A minibinder for a DUF4364 domain-containing protein

The target is a DUF4364 domain-containing protein from Acidobacteriota.

Target sequence: MDVYRKILVKLYEVTGGKQSNTVDFIDLVKGEGFYPSYDDILKQLTESAWITETSKQDSVQITHWGVKEAKKALAGGGVNSRELERNANRLKSEIKEFLVMTEEFVADLSEEKFKEVDKKLAVVKKAIDKLKPNF

Starting minibinder sequence: EEEEEEEETEEEKKRRRKRRRKRLKKLVKELKKLIKKFEKKSSSSKSDELVEAQRDDIERIEENFGTSNYPRLEKQLIRLRKLFYKEKKELN

Computed backbone of the complex, before any changes:
């Protein structure tokens, strides 16, 4: 997560997502350890329409768009794209195996083959469950 | 050279600030019209949220016309317009 989104997420947390809450932005950026970049951070977040400067100097409010971006950043921060791709490919692989097992069951309508299909369905469900938190 | 630059710079700065303020007011007026048109054509809870959010953002920006960096506010308003068009397209 880049510094701009780190600060935006912190602002979202401090305000509770309430756009009427005014926050001392110098103190917030200082508290996160990025004070030397304060002017750039203020400029970039304002120009992105994620925050609005107020009449009180160095005070800001989060916008609707800022809340939306902060929520997006929080949702994406727990899984990288490599891990997401890996888990999606695993689901694809499990579905291919399930299809094969189902075809084998059609060719041999036995209790043993049915139990294998049933067991594999649980594996497919687990693979889907691993992806659910990302969506 | 310095006298011409100073005299030209001061009057040029004054005229540039006046033009920028005028441009900001025009942009706000344009955005308010676009939002009003969209509000009339749309009647979902999602479209109402968008309209309210954009109006709130514009009002807060207008409150700062006298106290803020005009080039920064202009870029913010242009960004709001882009975001509004994008979200409007997705709702339609």
């Amino acid at each position: 997560m880049d510094v701009y989104r780190k600060i935006l997420v912190k602002l979202y947390e401090v305000t509770g997502g309430k756009q009427s809450n005014t926050v001392d932005f110098i103190d917030l950026v200082k508290g996160e350890g990025f004070y030397p970049s304060y002017d750039d951070i203020l400029k970039q977040l304002t120009e992105s329409a994620w925050i609005t400067e107020t009449s009180k100097q160095d005070s800001v409010q989060i916008t609707h768009w800022g809340v939306k971006e902060a929520k997006k950043a929080l949702a994406g921060g727990g899984v990288n794209s490599r891990e997401l791709e890996r888990n999606a490919n695993r689901l694809k692989s499990e579905i291919k195996e399930f299809l094969v097992m189902t075809e084998e069951f059609v060719a041999d309508l036995s209790e043993e083959k049915f139990k294998e299909v049933d067991k594999k369905l649980a594996v497919v469900k687990k693979a889907i469950d691993k992806l659910k938190p990302n969506f | 050279e310095e006298e011409e630059e100073e005299e030209e710079t001061e009057e040029e700065k004054k005229r540039r600030r006046k033009r920028r303020r005028k441009r900001l007011k025009k942009l706000v007026k344009e955005l308010k019209k676009l939002i009003k048109k969209f509000e009339k054509k749309s009647s979902s809870s999602k479209s109402d949220e968008l309209v309210e959010a954009q109006r709130d953002d514009i009002e807060r920006i207008e409150e700062n016309f006298g106290t803020s960096n005009y080039p920064r506010l202009e870029k913010q308003l242009i960004r709001l317009r882009k975001l509004f068009y994008k979200e409007k397209k997705e709702l339609n």

Binding was never measured, and every structure and effect described here is a computed prediction.

The first variant, Q54K/Q76N, gives a large predicted loss. In the starting design, binder Gln54 in helix 2 rests against target Trp65. Binder Gln76 in helix 3 touches target Thr46 and Ala49 and hydrogen-bonds to Thr52 and the backbone of Ile51. The variant cannot be placed reliably on the target. Asparagine may be too short for those bonds, or lysine may suit the tryptophan poorly, but the effects cannot be separated.

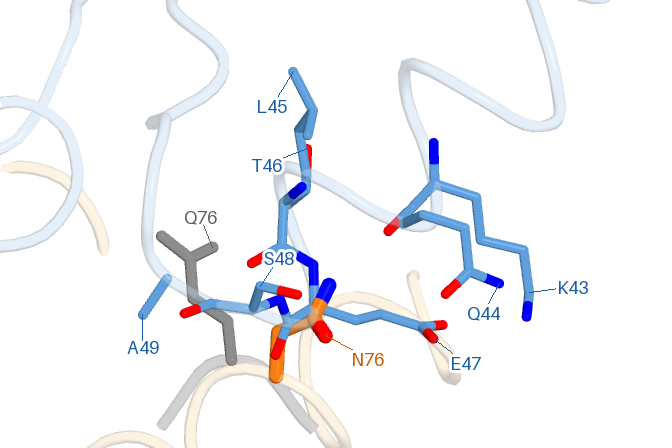
Q76N overlaid on the starting pose near target Thr46 and Ala49, with the old side chain gray, the new one orange and target residues blue. The close-ups each come from a single predicted structure, whose polar contacts are dashed; the discussion ignores those that don't recur across predictions.

N64S, in helix 2, is predicted to boost binding. Binder Asn64 hydrogen-bonds to the backbone of target Glu53 and Ser55, whereas serine simply lies against Glu53 and Thr54. Meanwhile, binder Thr67 gains a hydrogen bond to the backbone of target Thr54 and a contact with Ser55. The smaller side chain may let the neighboring binder loop settle against the target. This variant becomes the current lead.

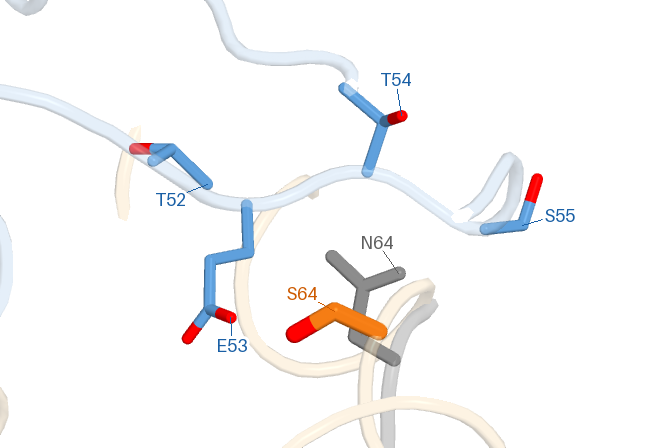
N64S beside target Glu53, Thr54 and Ser55.

L50P is expected to reduce affinity sharply. Binder Leu50 lies against target Trp65, and with proline no dependable complex emerges. Proline offers less hydrophobic reach and lacks the backbone amide hydrogen that a helix needs, so it probably distorts helix 2. Leucine stays.

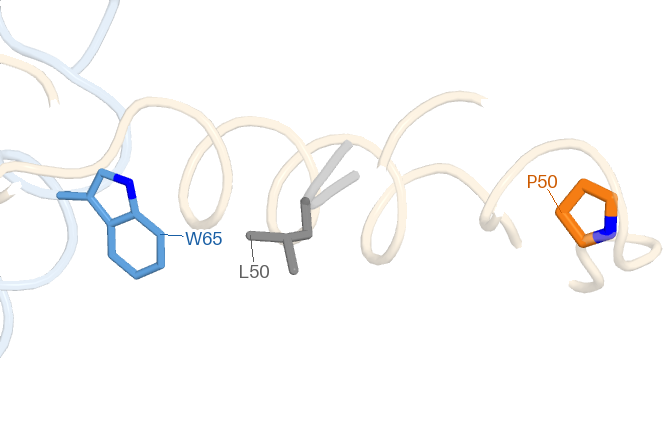
L50P overlaid on the lead's pose beside target Trp65.

With S64V, the design is expected to be a much weaker binder. Binder Ser64 sits against target Glu53 and Thr54, while the valine variant has no well-defined position on the target. Valine is branched and nonpolar, but the contacts do not establish why it fails in this background. Serine is retained.

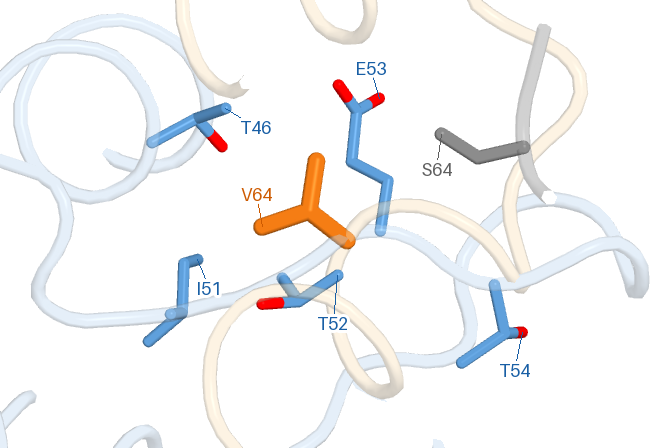
S64V overlaid on the lead's pose near target Thr52, Glu53 and Thr54.

I61P is predicted to diminish binding severely. Binder Ile61 only grazes target Thr52, yet the proline variant finds no convincing binding mode. With so little direct contact at stake, the likelier cause is disruption of helix 2, and the mutation is dropped.

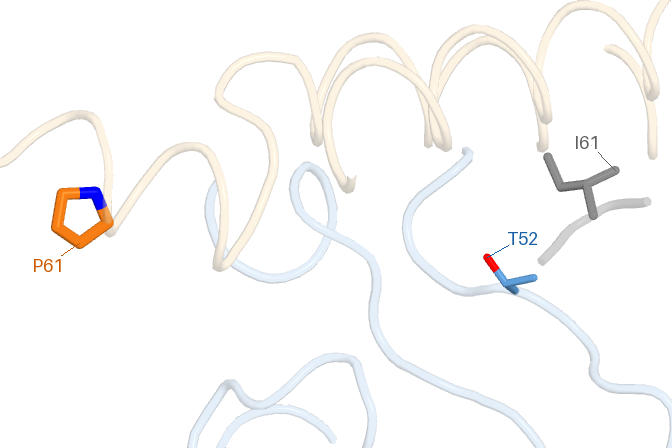
I61P overlaid on the lead's pose near target Thr52.

R60K brings a predicted gain. Binder Arg60, in helix 2, hydrogen-bonds to target Gln61 and the backbone of Gln19, and touches Thr52. Lysine keeps the backbone bond and the Thr52 contact, and now lies against Gln61. Elsewhere, binder Gln54 loses a hydrogen bond to target Trp65. The gain thus comes without added bonds; perhaps the slimmer lysine fits better while preserving the positive charge. The variant takes over as the current lead.

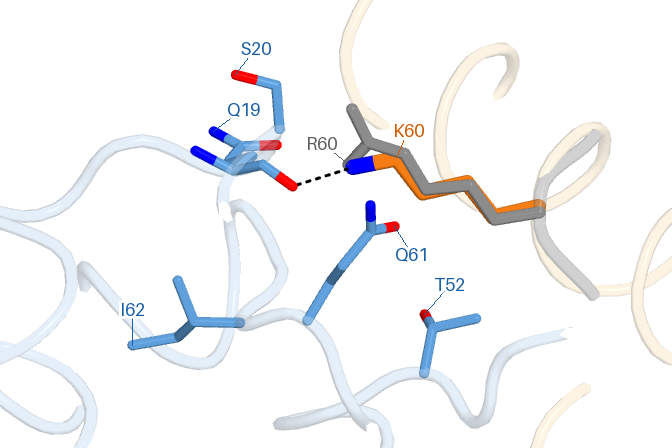
R60K among target Gln19, Thr52 and Gln61.

E87D leads to a large predicted loss. Binder Glu87, in helix 3, rests on target Trp65 and forms a salt bridge with Lys68, and the aspartate variant cannot be positioned with any certainty. Aspartate has the same charge but is one methylene shorter and less favorable in helices, so charge alone seems insufficient here. Glutamate remains.

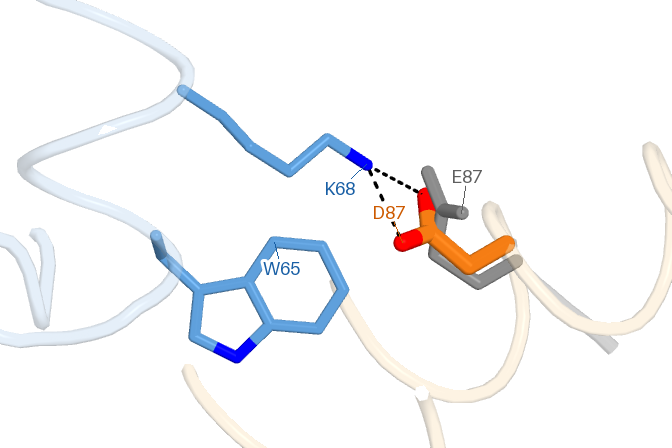
E87D near target Trp65 and Lys68.

S47A/R79Q is expected to enhance affinity. Binder position 47 has no persistent target contact with either residue, and binder Gln79 lies against target Ser48 and Ala49 just as arginine does. Alanine may stabilize helix 2, and glutamine removes a positive charge from an already basic stretch of helix 3. Neither mutation is tested alone, so the credit cannot be assigned, and both pass into the current lead.

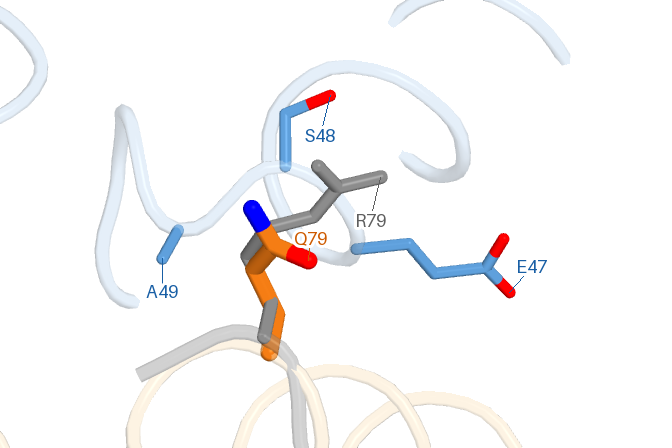
R79Q beside target Glu47, Ser48 and Ala49.

The D57E variant is expected to be a stronger binder. Binder Asp57, in helix 2, touches target Thr63. Glutamate keeps that contact and adds a hydrogen bond to Thr52, plausibly because its extra methylene brings the carboxylate within reach. The surrounding interface also shifts: binder Ala53 and Gln54 gain contact with target Trp65, and binder Gln76 regains its bond to target Thr52. Binder Leu50 leaves the tryptophan, and the salt bridge from binder Glu87 to target Lys68 disappears, which suggests that this ion pair is dispensable. D57E is carried forward.

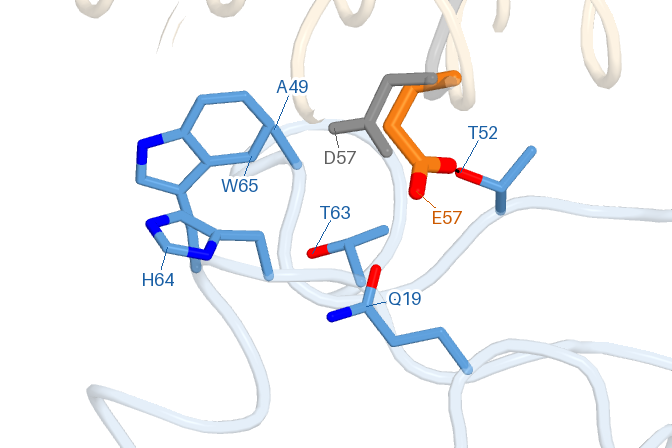
D57E near target Thr52, Thr63 and Trp65.

E63K/E87I is predicted to diminish binding greatly. In the current lead, binder Glu63 merely brushes target Ser55, while binder Glu87 both touches and hydrogen-bonds to target Trp65. The variant yields no trustworthy complex. Isoleucine cannot make that hydrogen bond, which fits the earlier sensitivity of position 87, but the charge reversal at position 63 could also be responsible. Neither is kept.

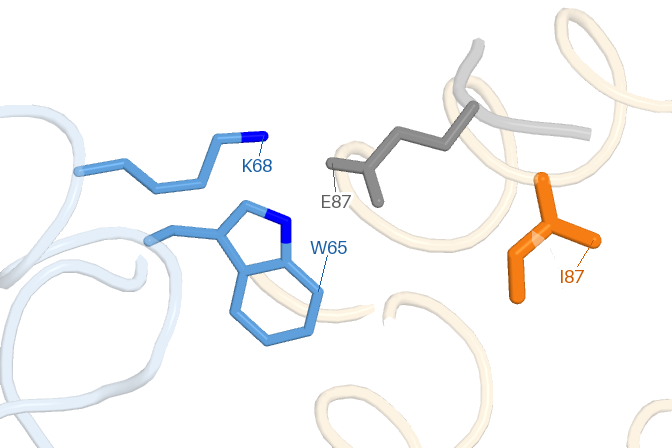
E87I overlaid on the lead's pose near target Trp65 and Lys68.

K75A leaves predicted binding essentially unchanged. Binder Lys75, in helix 3, touches target Glu47 but also lies near the positively charged Lys43. Alanine keeps the Glu47 contact and removes the like-charge pairing. Relief of repulsion may offset weaker attraction to the glutamate, or neither may matter much. The current lead keeps lysine.

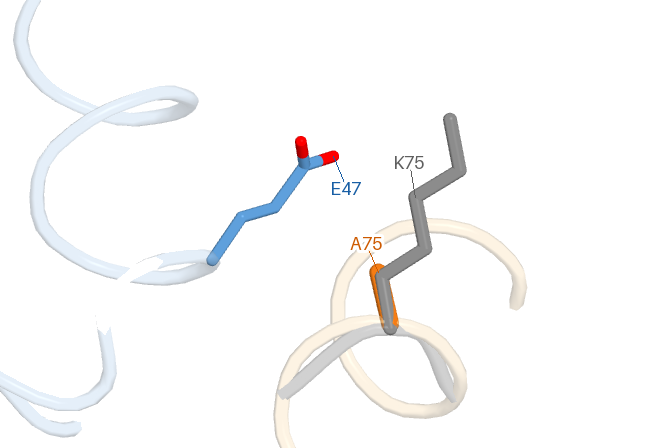
K75A beside target Glu47.

K46D is expected to have little effect on affinity. Neither lysine nor aspartate at this binder position in helix 2 makes lasting contact with the target, which probably explains why a charge reversal is tolerated. It is not adopted.

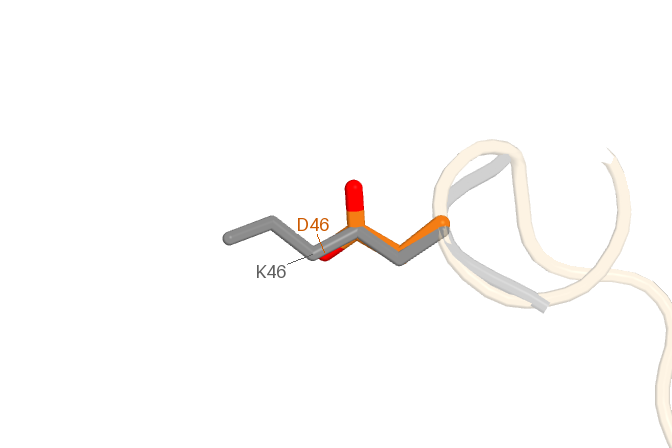
K46D, with no target residue close enough to be drawn.

For R72Q, the result is a steep predicted loss. Binder Arg72, in helix 3, lies across target Leu42, Lys43 and Thr46 and forms a salt bridge with Glu53. With glutamine, the binder has no reliable placement. The shorter, neutral side chain cannot form the ion pair and offers less surface to the target helix, so arginine probably serves as an anchor. It is retained.

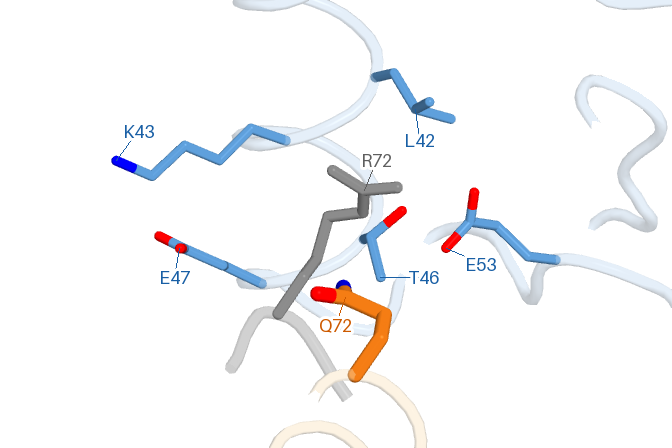
R72Q near target Leu42, Lys43, Thr46 and Glu53.

S64V, now made in the current lead, is predicted to be roughly neutral. Binder Ser64 makes only glancing contact with target Glu53, Thr54 and Ser55. Valine settles against Thr54, and binder Ser68 gains a hydrogen bond to target Glu53. The same mutation gave a large predicted loss before R60K, S47A/R79Q and D57E were present, so tolerance evidently depends on the rest of the design. With no advantage for valine, serine stays.

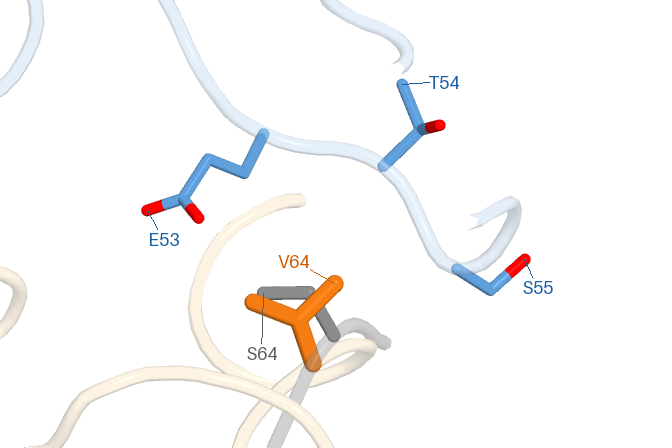
S64V beside target Glu53, Thr54 and Ser55.

R55N makes no appreciable difference to predicted affinity. Although binder position 55 lies in helix 2 near interface residues, neither arginine nor asparagine engages the target consistently, so there is presumably little to gain or lose. The current lead stands.

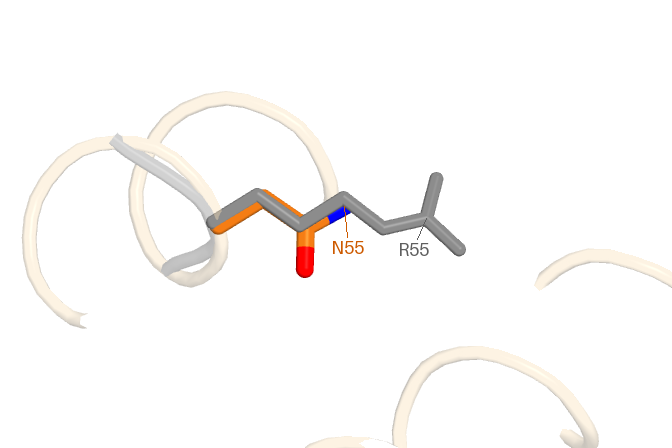
R55N, with no target residue near enough to be shown.

E57G is expected to reduce affinity substantially. Binder Glu57 hydrogen-bonds to target Thr52 and touches Thr63, and glycine does neither. Contacts also vanish between binder Glu49 and target His64, binder Arg72 and target Lys43, and binder Leu80 and target Ala49. Removing the side chain, and perhaps making helix 2 more flexible, appears to loosen the interface along both helices. Glutamate is kept.

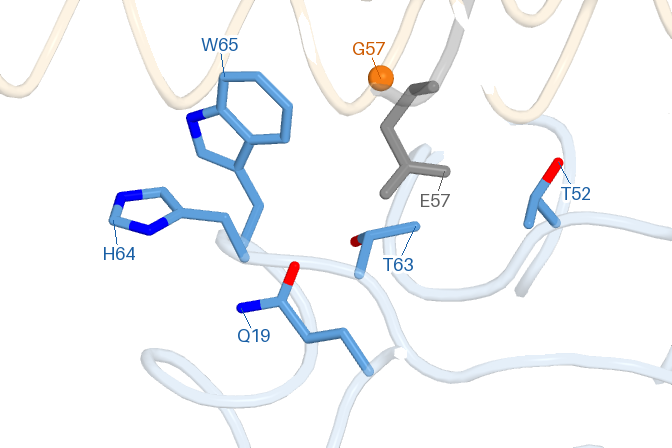
E57G near target Thr52, Thr63 and Trp65.

The best design overall combines S47A, D57E, R60K, N64S and R79Q. It is expected to be a much stronger binder than the starting design, and its interface is modelled with confidence.

Final minibinder sequence: EEEEEEEETEEEKKRRRKRRRKRLKKLVKELKKLIKKFEKKSSSSKADELVEAQRDEIEKIEESFGTSNYPRLEKQLIQLRKLFYKEKKELN

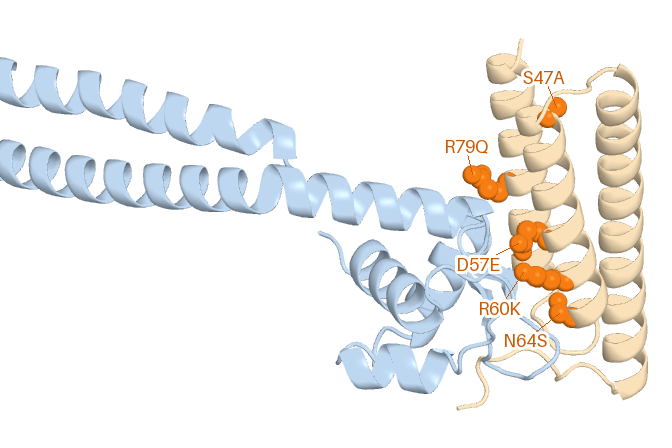
The whole final complex, with the target pale blue, the binder pale orange and side chains that differ from the start shown as orange spheres.

The predictions favor a binder whose helices 2 and 3 present polar side chains of the right length. Binder Glu57 and Gln76 both hydrogen-bond to target Thr52, with Gln76 also reaching the backbone of Ile51. At position 57, glutamate is preferred to aspartate and strongly preferred to glycine. Lysine at binder position 60 serves target Gln19 and Gln61 better than arginine, whereas position 72 favors arginine, paired with target Glu53. Serine suits binder position 64, near the loop where binder Thr67 bonds to the target backbone.

Target Trp65 is covered by binder Ala53, Gln54, Leu80 and Leu83, together with Glu87, whose length and hydrogen bonding appear to matter more than a salt bridge. Binder Gln79 lies over target Glu47, Ser48 and Ala49, although its predicted benefit is known only together with Ala47. Binder positions 46, 55 and 75 tolerate the substitutions tried. The predictions argue against proline in helix 2, against shortening the side chains at binder positions 57, 72 and 87, and against assuming that a mutation behaves alike in every background.